# Fitting an antibody Fv to the helical face of YciE

The starting design was an antibody Fv set against a largely helical face of YciE, a ferritin-like metal-binding protein from Eubacteriales.

Target sequence: MQPISDSQMYGLFEELIITKRRQRMIEERLFQGMARPIHRKWMYERVQDQYKHERMIQEIANMYLNEEIKIDAIEHNTIPNYSIVQELGNRLEGVASNIQLMAHISQPIEDFKLYKMINSMMSDEYIYQTRLVKMLTEK

Starting Fv: VH: QVQLQESGPGLVKPSQTLSLTCSFSGFPSDDYDLTIGWIRQPSGKGLEWLAHIYFDGTDNYNPSLKSRLTISKDTSKNQVSLKITSVTAADTAVYFCARLDFEPPGFDSWGQGTLVTVSS VL: DIQMTQSTSSLSASVGDRVTITCRASQSVDDILNWYQQKPGKAVKLLIYWASNLESGVPSRFSGSGSGTDYTLTISSLQQEDFATYFCQQLLSTKYTFGQGTKLEIK

Co-folded model of the target and the binder:
């Protein structure tokens, strides 16, 4: 079993930030297209969580690596047209990917404070997952 | 450091099309979430949201005015434009452009406004 | 449509006074409500976002509170520069709506 190097951890933090920024752009557009107030509230809260998570990931990276993760300009690709239902399904797959990546990042972390920060972000992902299922099944 | 500046015709005759332009600067090069909206204020009255347009060109309109509004983005000039067709005296107002953001959520940077008068 | 009502169109107050401005929504806006300050000849400023969060650079004498349909903006000790018109706005519905405004004037 190979230990995760600092260079590999940097790459994992970078991947998580980029992934969550792309998700946030889509989630902002979902918010604009949703009609039900409760669904709009949940999506708005998700967008706020994504901003919070990026700050937390940078804090974790600074404490673990003594580095700031440098993110290049986000790609210029347009967000594809999609139905709200299809995109809510895609957001569920994104939750699974986020949790898997955060679990991977947590493996070499021995500092209990950093571990608790990662678990807090995972908790937010599970709340979002529950809300996504509700959005897909409610009228 | 975000700066927005409205420009418009000042005076427009009834039934014509009102055209407004918002020029913006001072954005970080990696801010691809930029969303610009238009809000108006008739003299002595409250604020009315008109429309906004996202980085990718997706637009949203005030449904009460949608049939008369067109918002568009000029990718080469850092400009967002609003057109209002078939204007009447009720369209006389100060017109503002503003950035619509999600952190903080809301219209967090505004231009100074430009007065448009609809009069014969 | 969610209507935002500021029942008081103007208030008179003196420097140093505590001032409360109210805003009522026609249905719950679940704290997705902002407060703005407008002065003649100046850009509108965002003061409070999501009911109670202070925007960067806004003095701590400003605060927001409330929930559901009833919200307030409070200025704890009024300063000369605080004389302005204040608007609430909801961002929950697809049609963004503002209150009619409350003008705060010198007594």
């Amino acid at each position: 079993m190979q230990p995760i190097s600092d260079s590999q951890m940097y790459g994992l933090f970078e991947e998580l930030i980029i992934t969550k920024r792309r998700q946030r752009m889509i989630e902002e557009r979902l918010f604009q297209g949703m009609a039900r107030p409760i669904h709009r509230k949940w999506m708005y809260e998700r967008v706020q969580d994504q901003y919070k998570h990026e700050r937390m990931i940078q804090e974790i990276a600074n404490m673990y690596l003594n580095e700031e993760i440098k993110i290049d300009a986000i790609e210029h690709n347009t967000i594809p047209n999609y139905s709200i239902v299809q995109e809510l399904g895609n957001r569920l797959e994104g939750v699974a990917s986020n949790i898997q990546l955060m679990a991977h990042i947590s493996q070499p972390i021995e500092d209990f404070k950093l571990y608790k920060m990662i678990n807090s972000m995972m908790s937010d992902e599970y709340i979002y997952q529950t809300r996504l299922v509700k959005m897909l099944t409610e009228k | 450091q975000v700066q927005l500046q409205e420009s418009g015709p000042g005076l427009v005759k009834p039934s014509q099309t009102l055209s407004l332009t918002c020029s913006f600067s001072g954005f970080p090069s990696d801010d691809y979430d930029l969303t610009i909206g238009w809000i108006r204020q008739p003299s002595g009255k409250g604020l009315e949201w008109l429309a906004h347009i996202y980085f990718d060109g997706t637009d949203n309109y005030n449904p009460s005015l949608k049939s008369r509004l067109t918002i568009s983005k000029d990718t080469s000039k850092n400009q967002v434009s609003l057109k209002i067709t078939s204007v009447t005296a009720a369209d006389t107002a100060v017109y503002f452009c503003a950035r619509l953001d999600f952190e903080p959520p809301g219209f967090d940077s505004w231009g100074q406004g430009t007065l448009v008068t609809v009069s014969s | 449509d969610i209507q935002m009502t500021q029942s008081t169109s103007s208030l008179s107050a003196s420097v140093g006074d505590r001032v409360t401005i109210t805003c009522r929504a026609s249905q719950s806006v679940d704290d997705i409500l902002n407060w703005y300050q407008q002065k003649p000849g100046k850009a509108v400023k965002l003061l409070i976002y999501w009911a109670s969060n202070l925007e960067s650079g806004v003095p701590s004498r400003f605060s927001g509170s409330g929930s559901g349909t009833d919200y307030t903006l409070t200025i704890s000790s009024l300063q000369q520069e605080d004389f302005a018109t204040y608007f609430c706005q909801q961002l929950l519905s697809t049609k963004y709506t503002f209150g009619q405004g409350t003008k705060l004037e010198i007594k």

Every structure and every effect on binding here was a computational prediction, and none was measured. Binder residues carry H: or L: for the heavy or light chain, and target residues have no prefix. Numbering runs sequentially along each chain and follows no antibody scheme.

CDR-H3 sat in the middle of the site. H:Phe102 lay against Glu28, Phe31, Tyr44 and Val47, with a backbone hydrogen bond to Gln48. H:Glu103 rested on Tyr51 and formed a salt bridge with Arg55, while H:Pro105 met Tyr44. From the other heavy-chain loops, H:Asp33 paired with Arg24, H:Asp56 paired with Arg29, and H:Tyr54 leaned on Gln32. The light chain covered Pro37, Arg40, Lys41 and the surface around Tyr44.

## Candidate 1

Given H:Asp101Lys, H:Glu103Tyr and H:Pro105Ala, all in CDR-H3, the variant was expected to fall far short of the starting design in binding. It could not be placed reliably, so only the old contacts offered clues. Tyrosine could not replace the charge pairing with Arg55, and alanine had less surface than proline to offer Tyr44. H:Asp101 had only grazed Tyr51, but reversing its charge may have made the loop less welcome near Arg55.

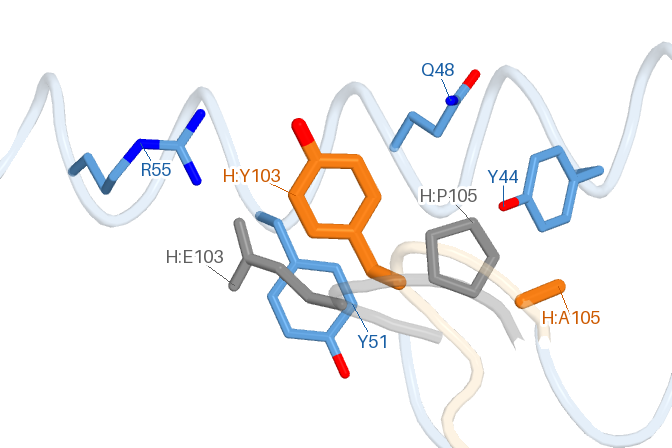
H:Glu103Tyr and H:Pro105Ala, with old side chains in gray, new ones in orange, and target Tyr44, Gln48, Tyr51 and Arg55 in blue. Only one of the repeated predictions is pictured each time, with dashes for its possible hydrogen bonds; the text counts only contacts that most of the models share.

## Candidate 2

Consider H:Glu103Asp with L:Leu92His, which worsened predicted binding greatly and left the pose uncertain. Aspartate kept the charge but was one methylene shorter, perhaps too short to lie along Tyr51 and still reach Arg55. In CDR-L3, a polar histidine replaced a leucine that had suited the nonpolar ring of Pro37. Either change could have been responsible.

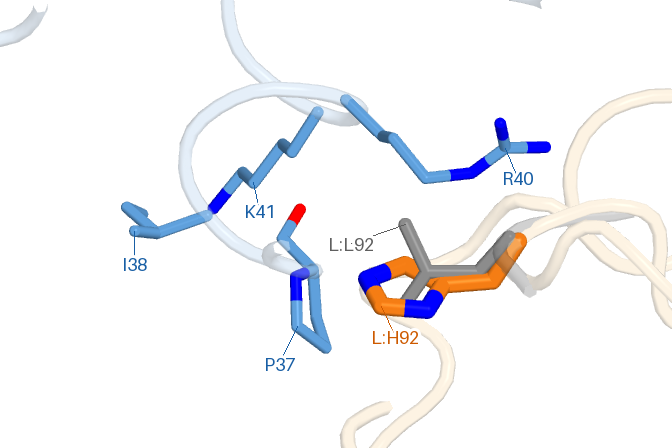
L:Leu92His, overlaid on the earlier pose, with target Pro37, Ile38, Arg40 and Lys41.

## Candidate 3

The H:Tyr54Phe and L:Lys95Pro variant was one to drop, predicted to bind much worse. It had no dependable pose, and the old contacts explained little. The CDR-H2 residue against Gln32 lost only a hydroxyl, and L:Lys95 had made no lasting target contact. Proline restricts the backbone, so it may have distorted CDR-L3, though a role for the hydroxyl could not be excluded.

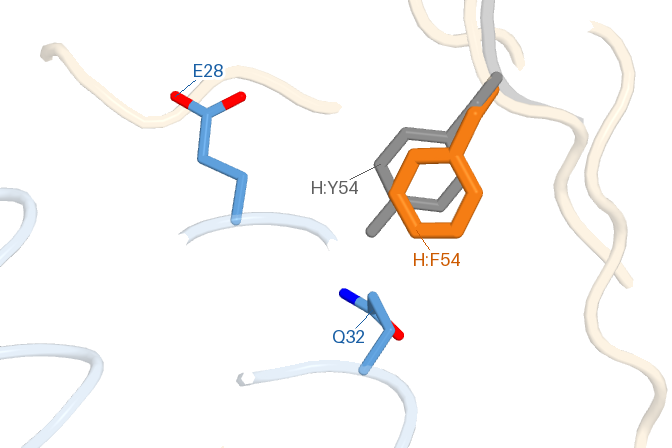
H:Tyr54Phe, overlaid on the earlier pose, beside target Glu28 and Gln32.

## Candidate 4

The H:Asp56Tyr and H:Thr58Phe variant was computed to engage the target less strongly than the working design. Both CDR-H2 positions had faced Arg29, the aspartate in a salt bridge and the threonine in glancing contact. The new arrangement was unresolved, but two bulky rings were plausibly a poor exchange for the arginine's charge partner.

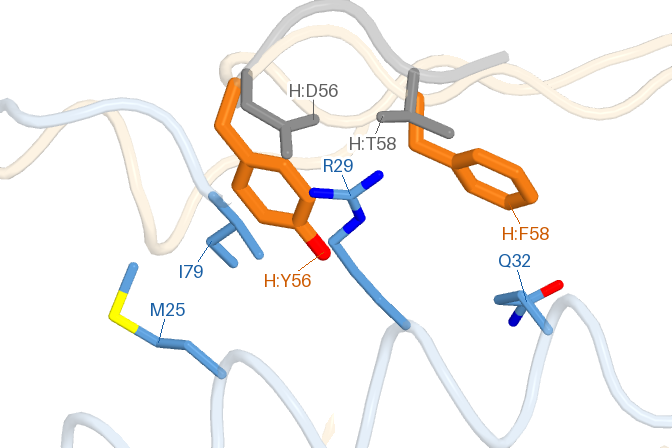
H:Asp56Tyr and H:Thr58Phe, overlaid on the earlier pose, with target Met25, Arg29, Gln32 and Ile79.

## Candidate 5

If given L:Leu92Ile, L:Thr94Glu and L:Tyr96Arg, the Fv was predicted to bind worse. These CDR-L3 positions had surrounded Arg40: L:Leu92 bonded to it through the backbone while touching Pro37, and the other two brushed it. No clear pose emerged. A new arginine near Arg40 might have been repelled, and the β-branched isoleucine might have fitted Pro37 less well.

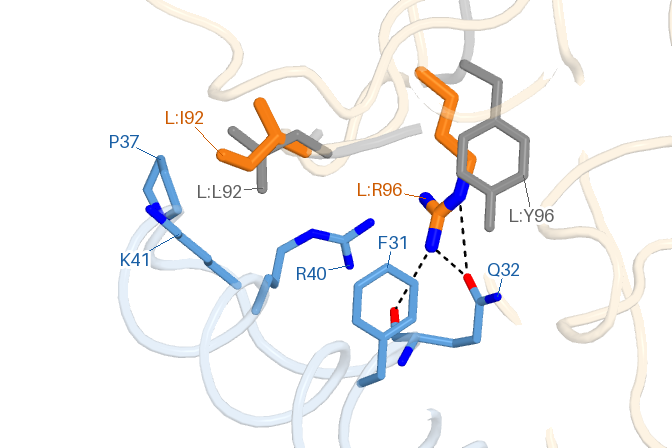
L:Leu92Ile and L:Tyr96Arg with target Phe31, Gln32, Pro37, Arg40 and Lys41.

## Candidate 6

Given H:Phe102Gln, H:Glu103Leu and L:Ser93Gly, the variant was expected to bind far more weakly than the working design. Its placement was uncertain, but the chemistry looked mismatched twice over, with a polar amide where a ring had met Phe31, Tyr44 and Val47, and a hydrocarbon where an acid had met Arg55. Glycine could in principle have kept the L:Ser93 backbone bond to Arg40, though in a floppier loop.

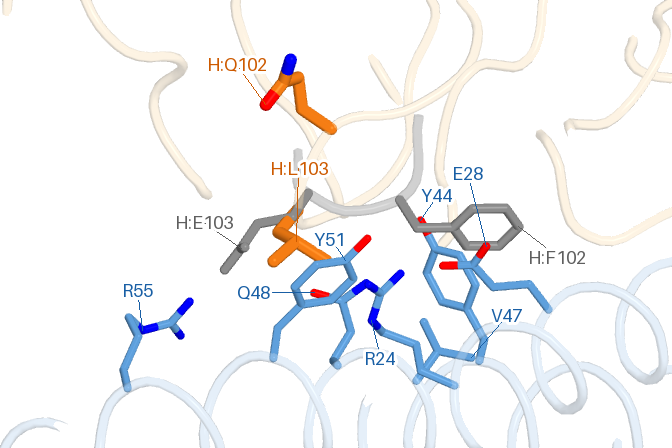
H:Phe102Gln and H:Glu103Leu, overlaid on the earlier pose, with target residues including Glu28, Tyr44, Val47, Tyr51 and Arg55.

## Candidate 7

Take H:Asn60Gln, L:Asp30Gln and L:Ser93Glu, which together sharply weakened modelled binding. H:Asn60 had no regular partner on the target, L:Asp30 had lain against Lys41, and L:Ser93 had held Arg40 through its backbone. Removing an acid beside a lysine may have cost something, but without a trustworthy pose the size of the loss went unexplained.

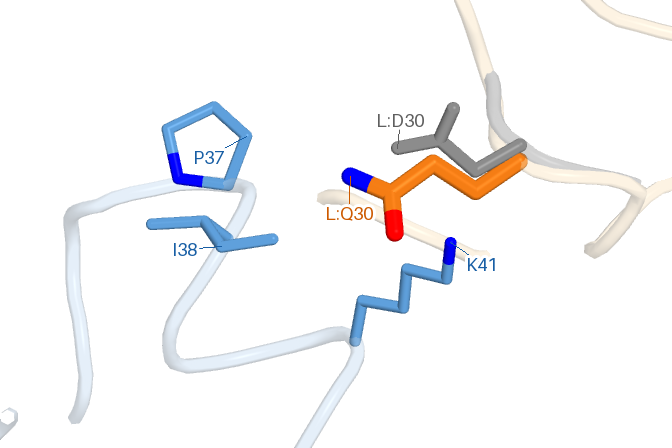
L:Asp30Gln, overlaid on the earlier pose, near target Pro37, Ile38 and Lys41.

## Candidate 8

The H:Asn60Phe and H:Pro105Phe variant was a keeper, predicted to bind far better. In CDR-H2, H:Phe60 reached Gln32, which the asparagine had not engaged. In CDR-H3, H:Phe105 kept the proline's contact with Tyr44 and added Phe31, joining H:Phe102 on that aromatic patch. H:Thr58 also settled against Arg29, while L:Trp50 lost Glu45.

Both rings seemed to fill unused space without displacing a charged residue, although their contributions could not be separated. This became the working design.

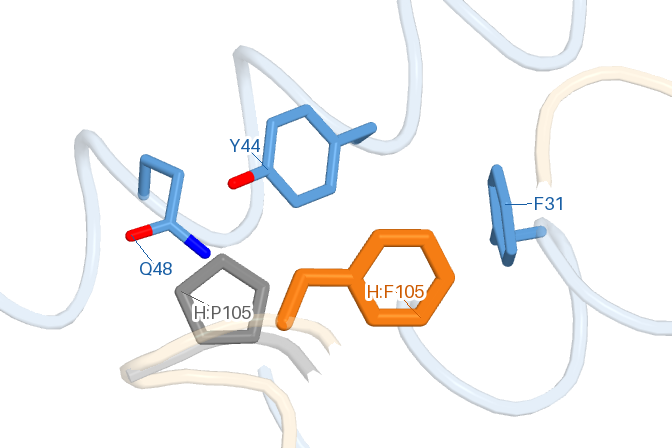
H:Pro105Phe with target Phe31, Tyr44 and Gln48.

## Candidate 9

The H:Asp31Gln, H:Asp56Gln and H:Glu103Thr variant engaged the target much less strongly in the prediction than the new working design did. H:Gln56 let go of Arg29, and H:Thr103 stayed on Tyr51 without the bridge to Arg55. In CDR-H1, H:Gln31 merely skimmed Ala73. Elsewhere H:Phe102 lost Tyr44, H:Phe60 gained Gly33, and L:Tyr96 moved its hydrogen bond from Gln32 to Arg40. Losing two salt bridges on this arginine-rich face was the likeliest cause.

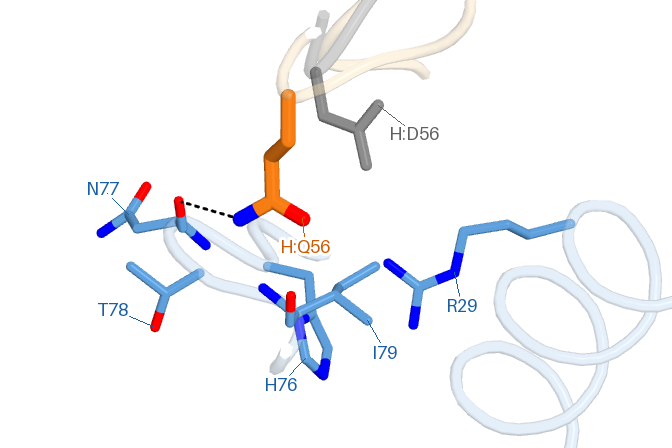
H:Asp56Gln with target Arg29, His76, Asn77, Thr78 and Ile79.

## Candidate 10

With H:His52Leu, H:Phe60Lys and H:Glu103Trp, the Fv was predicted to bind far worse. H:His52 in CDR-H2 had touched and hydrogen-bonded to Gln32, which H:Phe60 also contacted. The variant found no convincing pose. Leucine could not make that bond, lysine brought positive charge to an already basic surface, and tryptophan removed the partner of Arg55, so no single substitution could be blamed.

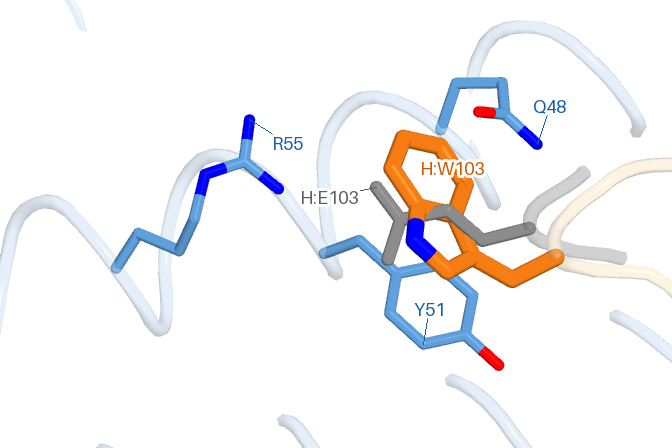
H:Glu103Trp with target Gln48, Tyr51 and Arg55.

## Candidate 11

Given H:Thr58Trp, L:Asp30Gln and L:Tyr96Asn, binding was expected to fall far below that of the working design. H:Trp58 still lay on Arg29, and L:Gln30 still lay on Lys41, though without a complementary charge. The shorter L:Asn96 lost the hydrogen bond to Gln32, and a new backbone bond from L:Leu91 to Arg40 evidently did not compensate. The missing tyrosine and the neutralized acid were both reasonable suspects.

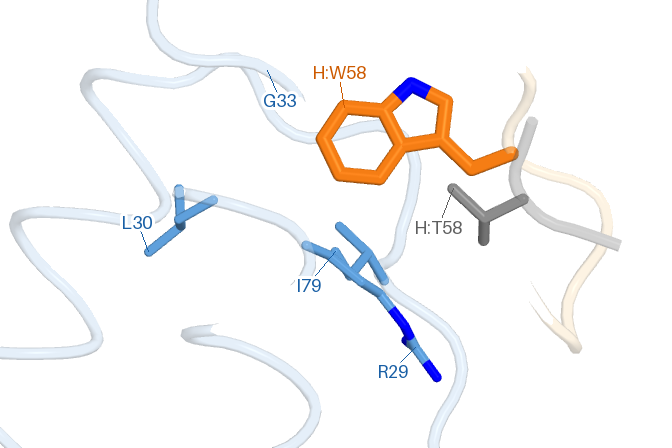
H:Thr58Trp with target Arg29, Leu30, Gly33 and Ile79.

## Candidate 12

Consider H:Phe102Leu with L:Tyr96Gly, which caused a large fall in predicted binding. Leucine retained Glu28, Val47 and the backbone bond to Gln48, but no longer touched Phe31 or Tyr44. Glycine gave up the bond to Gln32. H:Thr58 also left Arg29, while L:Leu91 again bonded to Arg40. A branched aliphatic group may have been an inadequate stand-in for the ring, though the loss of L:Tyr96 confounded that reading.

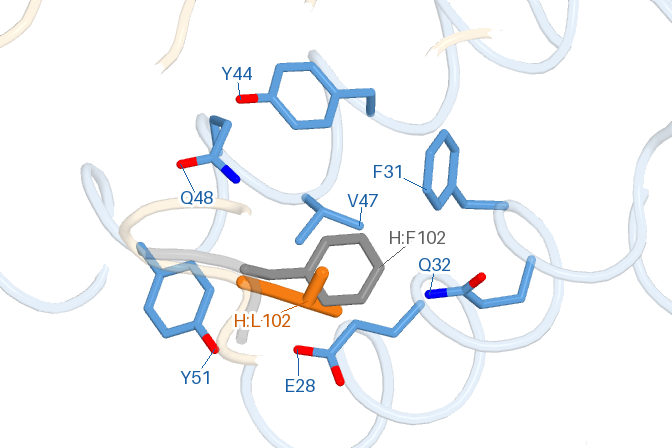
H:Phe102Leu with target residues including Glu28, Phe31, Tyr44, Val47 and Gln48.

## Candidate 13

The H:Tyr32Phe variant brought no real gain or loss in predicted binding. This CDR-H1 tyrosine had lain against Met25, Ala73, Ile74 and His76. Phenylalanine kept Ala73 and Ile74 and made a backbone hydrogen bond to His76, while neighbouring H:Asp33 lost its bridge to Arg24. Neither the hydroxyl nor that bridge appeared essential. The working design kept its tyrosine.

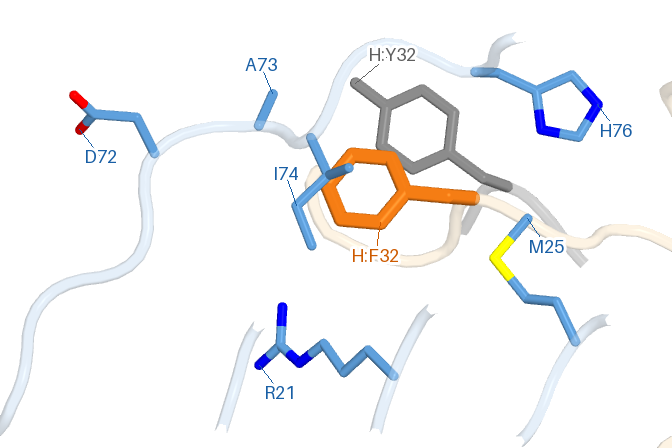
H:Tyr32Phe with target residues including Met25, Ala73, Ile74 and His76.

## Candidate 14

The H:Tyr32Ser and L:Leu91Gly variant was modelled as engaging the target far less strongly than the working design. Serine kept only His76 among the tyrosine's partners. In CDR-L3, glycine made a backbone bond to Arg40 but lacked the leucine that had lightly touched Phe31 and Arg40. Stripping two large side chains probably cost packing, and perhaps support for the loops as well.

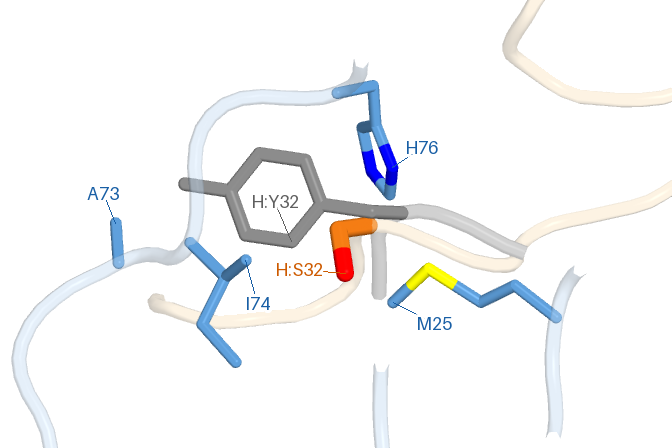
H:Tyr32Ser with target Met25, Ala73, Ile74 and His76.

## Candidate 15

If given L:Ile32Gly alone, the Fv was predicted to bind better. The CDR-L1 isoleucine had only grazed Lys41 in the working design, and glycine made no steady contact, so the benefit looked indirect. L:Leu91 took over from L:Leu92 in bonding to Arg40 through the backbone, and L:Leu92 now lay against that arginine. H:Phe102 lost Tyr44.

Removing bulk may have let CDR-L3 seat more comfortably, but the L:Leu91 bond had also appeared in weaker candidates and was no guarantee of improvement. The substitution joined the working design.

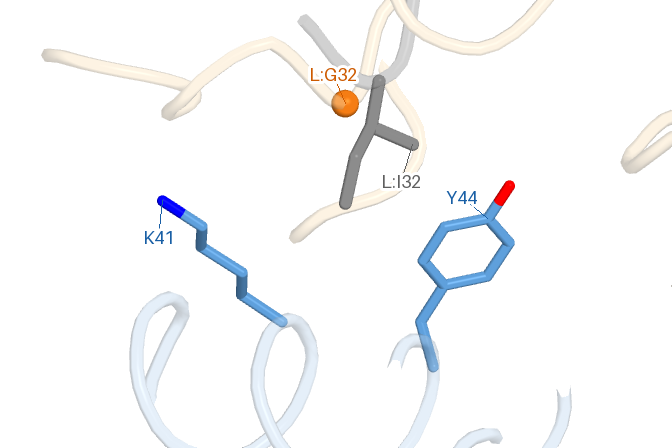
L:Ile32Gly with target Lys41 and Tyr44.

## Candidate 16

Given H:Asp56Tyr on its own, the variant was expected to fall short of the working design in binding. The aspartate had bridged to Arg29 and touched His76, and tyrosine held neither. H:Thr58 also came off Arg29, and H:Tyr54 off Glu28. This isolated one substitution from candidate 4 and, in line with candidate 9, suggested that the small acid anchored this part of CDR-H2.

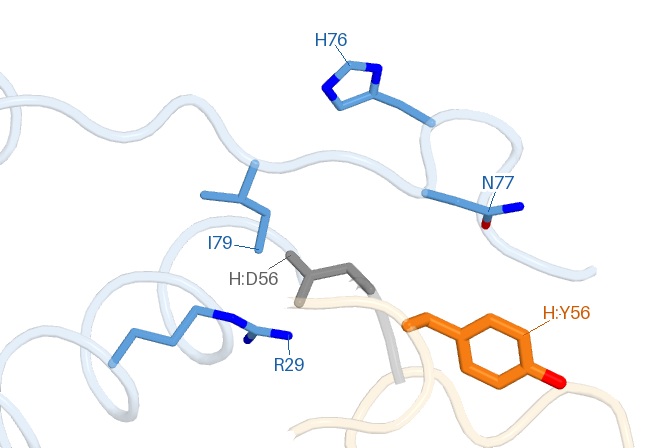
H:Asp56Tyr with target Arg29, His76, Asn77 and Ile79.

## Candidate 17

Take H:Tyr32His, H:His52Leu and H:Phe55Trp, which together improved predicted binding and were carried forward. Where the tyrosine had met Ala73 and His76, H:His32 lay on Tyr51. H:Asp31 gained contact with Arg21 and a backbone bond to Arg24, at the price of approaching the like-charged Glu54. H:Leu52 stayed against Gln32 without the hydrogen bond, and H:Trp55 kept the contact with His76 using a broader ring.

A shift of CDR-H1 onto the helices may have supplied the gain, but no substitution was isolated. H:His52Leu, also present in candidate 10, was at least tolerable in this company.

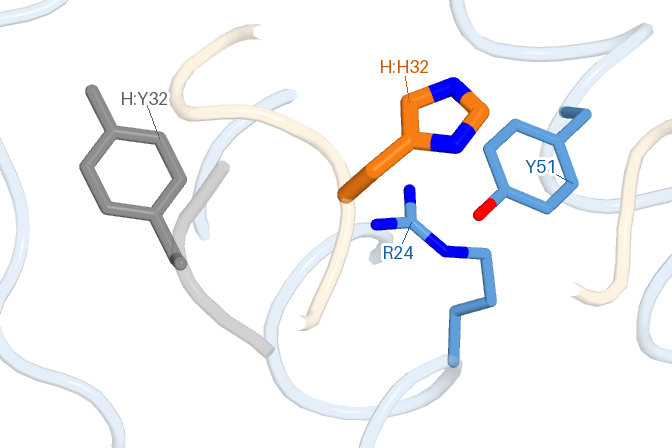
H:Tyr32His, with the old binder overlaid on the new pose, beside target Arg24 and Tyr51.

## The final design

Candidate 17 was the best overall, with a confidently modelled interface and predicted binding far better than at the start. It carried H:Tyr32His, H:His52Leu, H:Phe55Trp, H:Asn60Phe, H:Pro105Phe and L:Ile32Gly.

Final Fv: VH: QVQLQESGPGLVKPSQTLSLTCSFSGFPSDDHDLTIGWIRQPSGKGLEWLALIYWDGTDFYNPSLKSRLTISKDTSKNQVSLKITSVTAADTAVYFCARLDFEPFGFDSWGQGTLVTVSS VL: DIQMTQSTSSLSASVGDRVTITCRASQSVDDGLNWYQQKPGKAVKLLIYWASNLESGVPSRFSGSGSGTDYTLTISSLQQEDFATYFCQQLLSTKYTFGQGTKLEIK

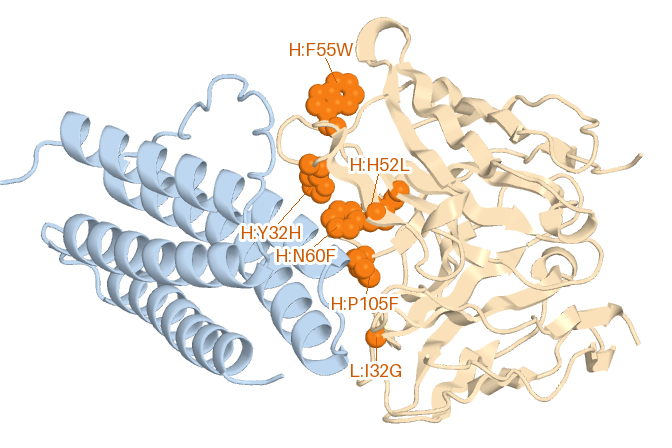
The whole final complex, with the target in pale blue, the binder in pale orange, and side chains that differ from the start as orange spheres.

## What this target wants from a binder

The predictions favored aromatic packing at the centre, with phenylalanines at H:102 and H:105 together covering Phe31, Tyr44 and Val47. They also favored rings around Gln32, where H:Phe60 supplied packing and H:Tyr54 and L:Tyr96 supplied hydrogen bonds. Flanking this core, they preferred acids facing the target's arginines: aspartate at H:56 for Arg29, and glutamate at H:103 for Arg55. The first had support from a single substitution, whereas the second was only ever changed in combinations, all of them much weaker in predicted binding.

At the edges, the favored designs had a ring at H:32, an aromatic at H:55 against His76, aspartate at L:30 beside Lys41, and leucines at L:91 and L:92 holding CDR-L3 near Pro37 and Arg40. At L:32, glycine did better than isoleucine.

The predictions argued against trading the anchoring acids for neutral or bulky groups and, less directly, against shrinking the central aromatics or adding positive charge opposite this basic face. Added bulk fared best where it reached unused surface and left the Arg29 and Arg55 salt bridges intact.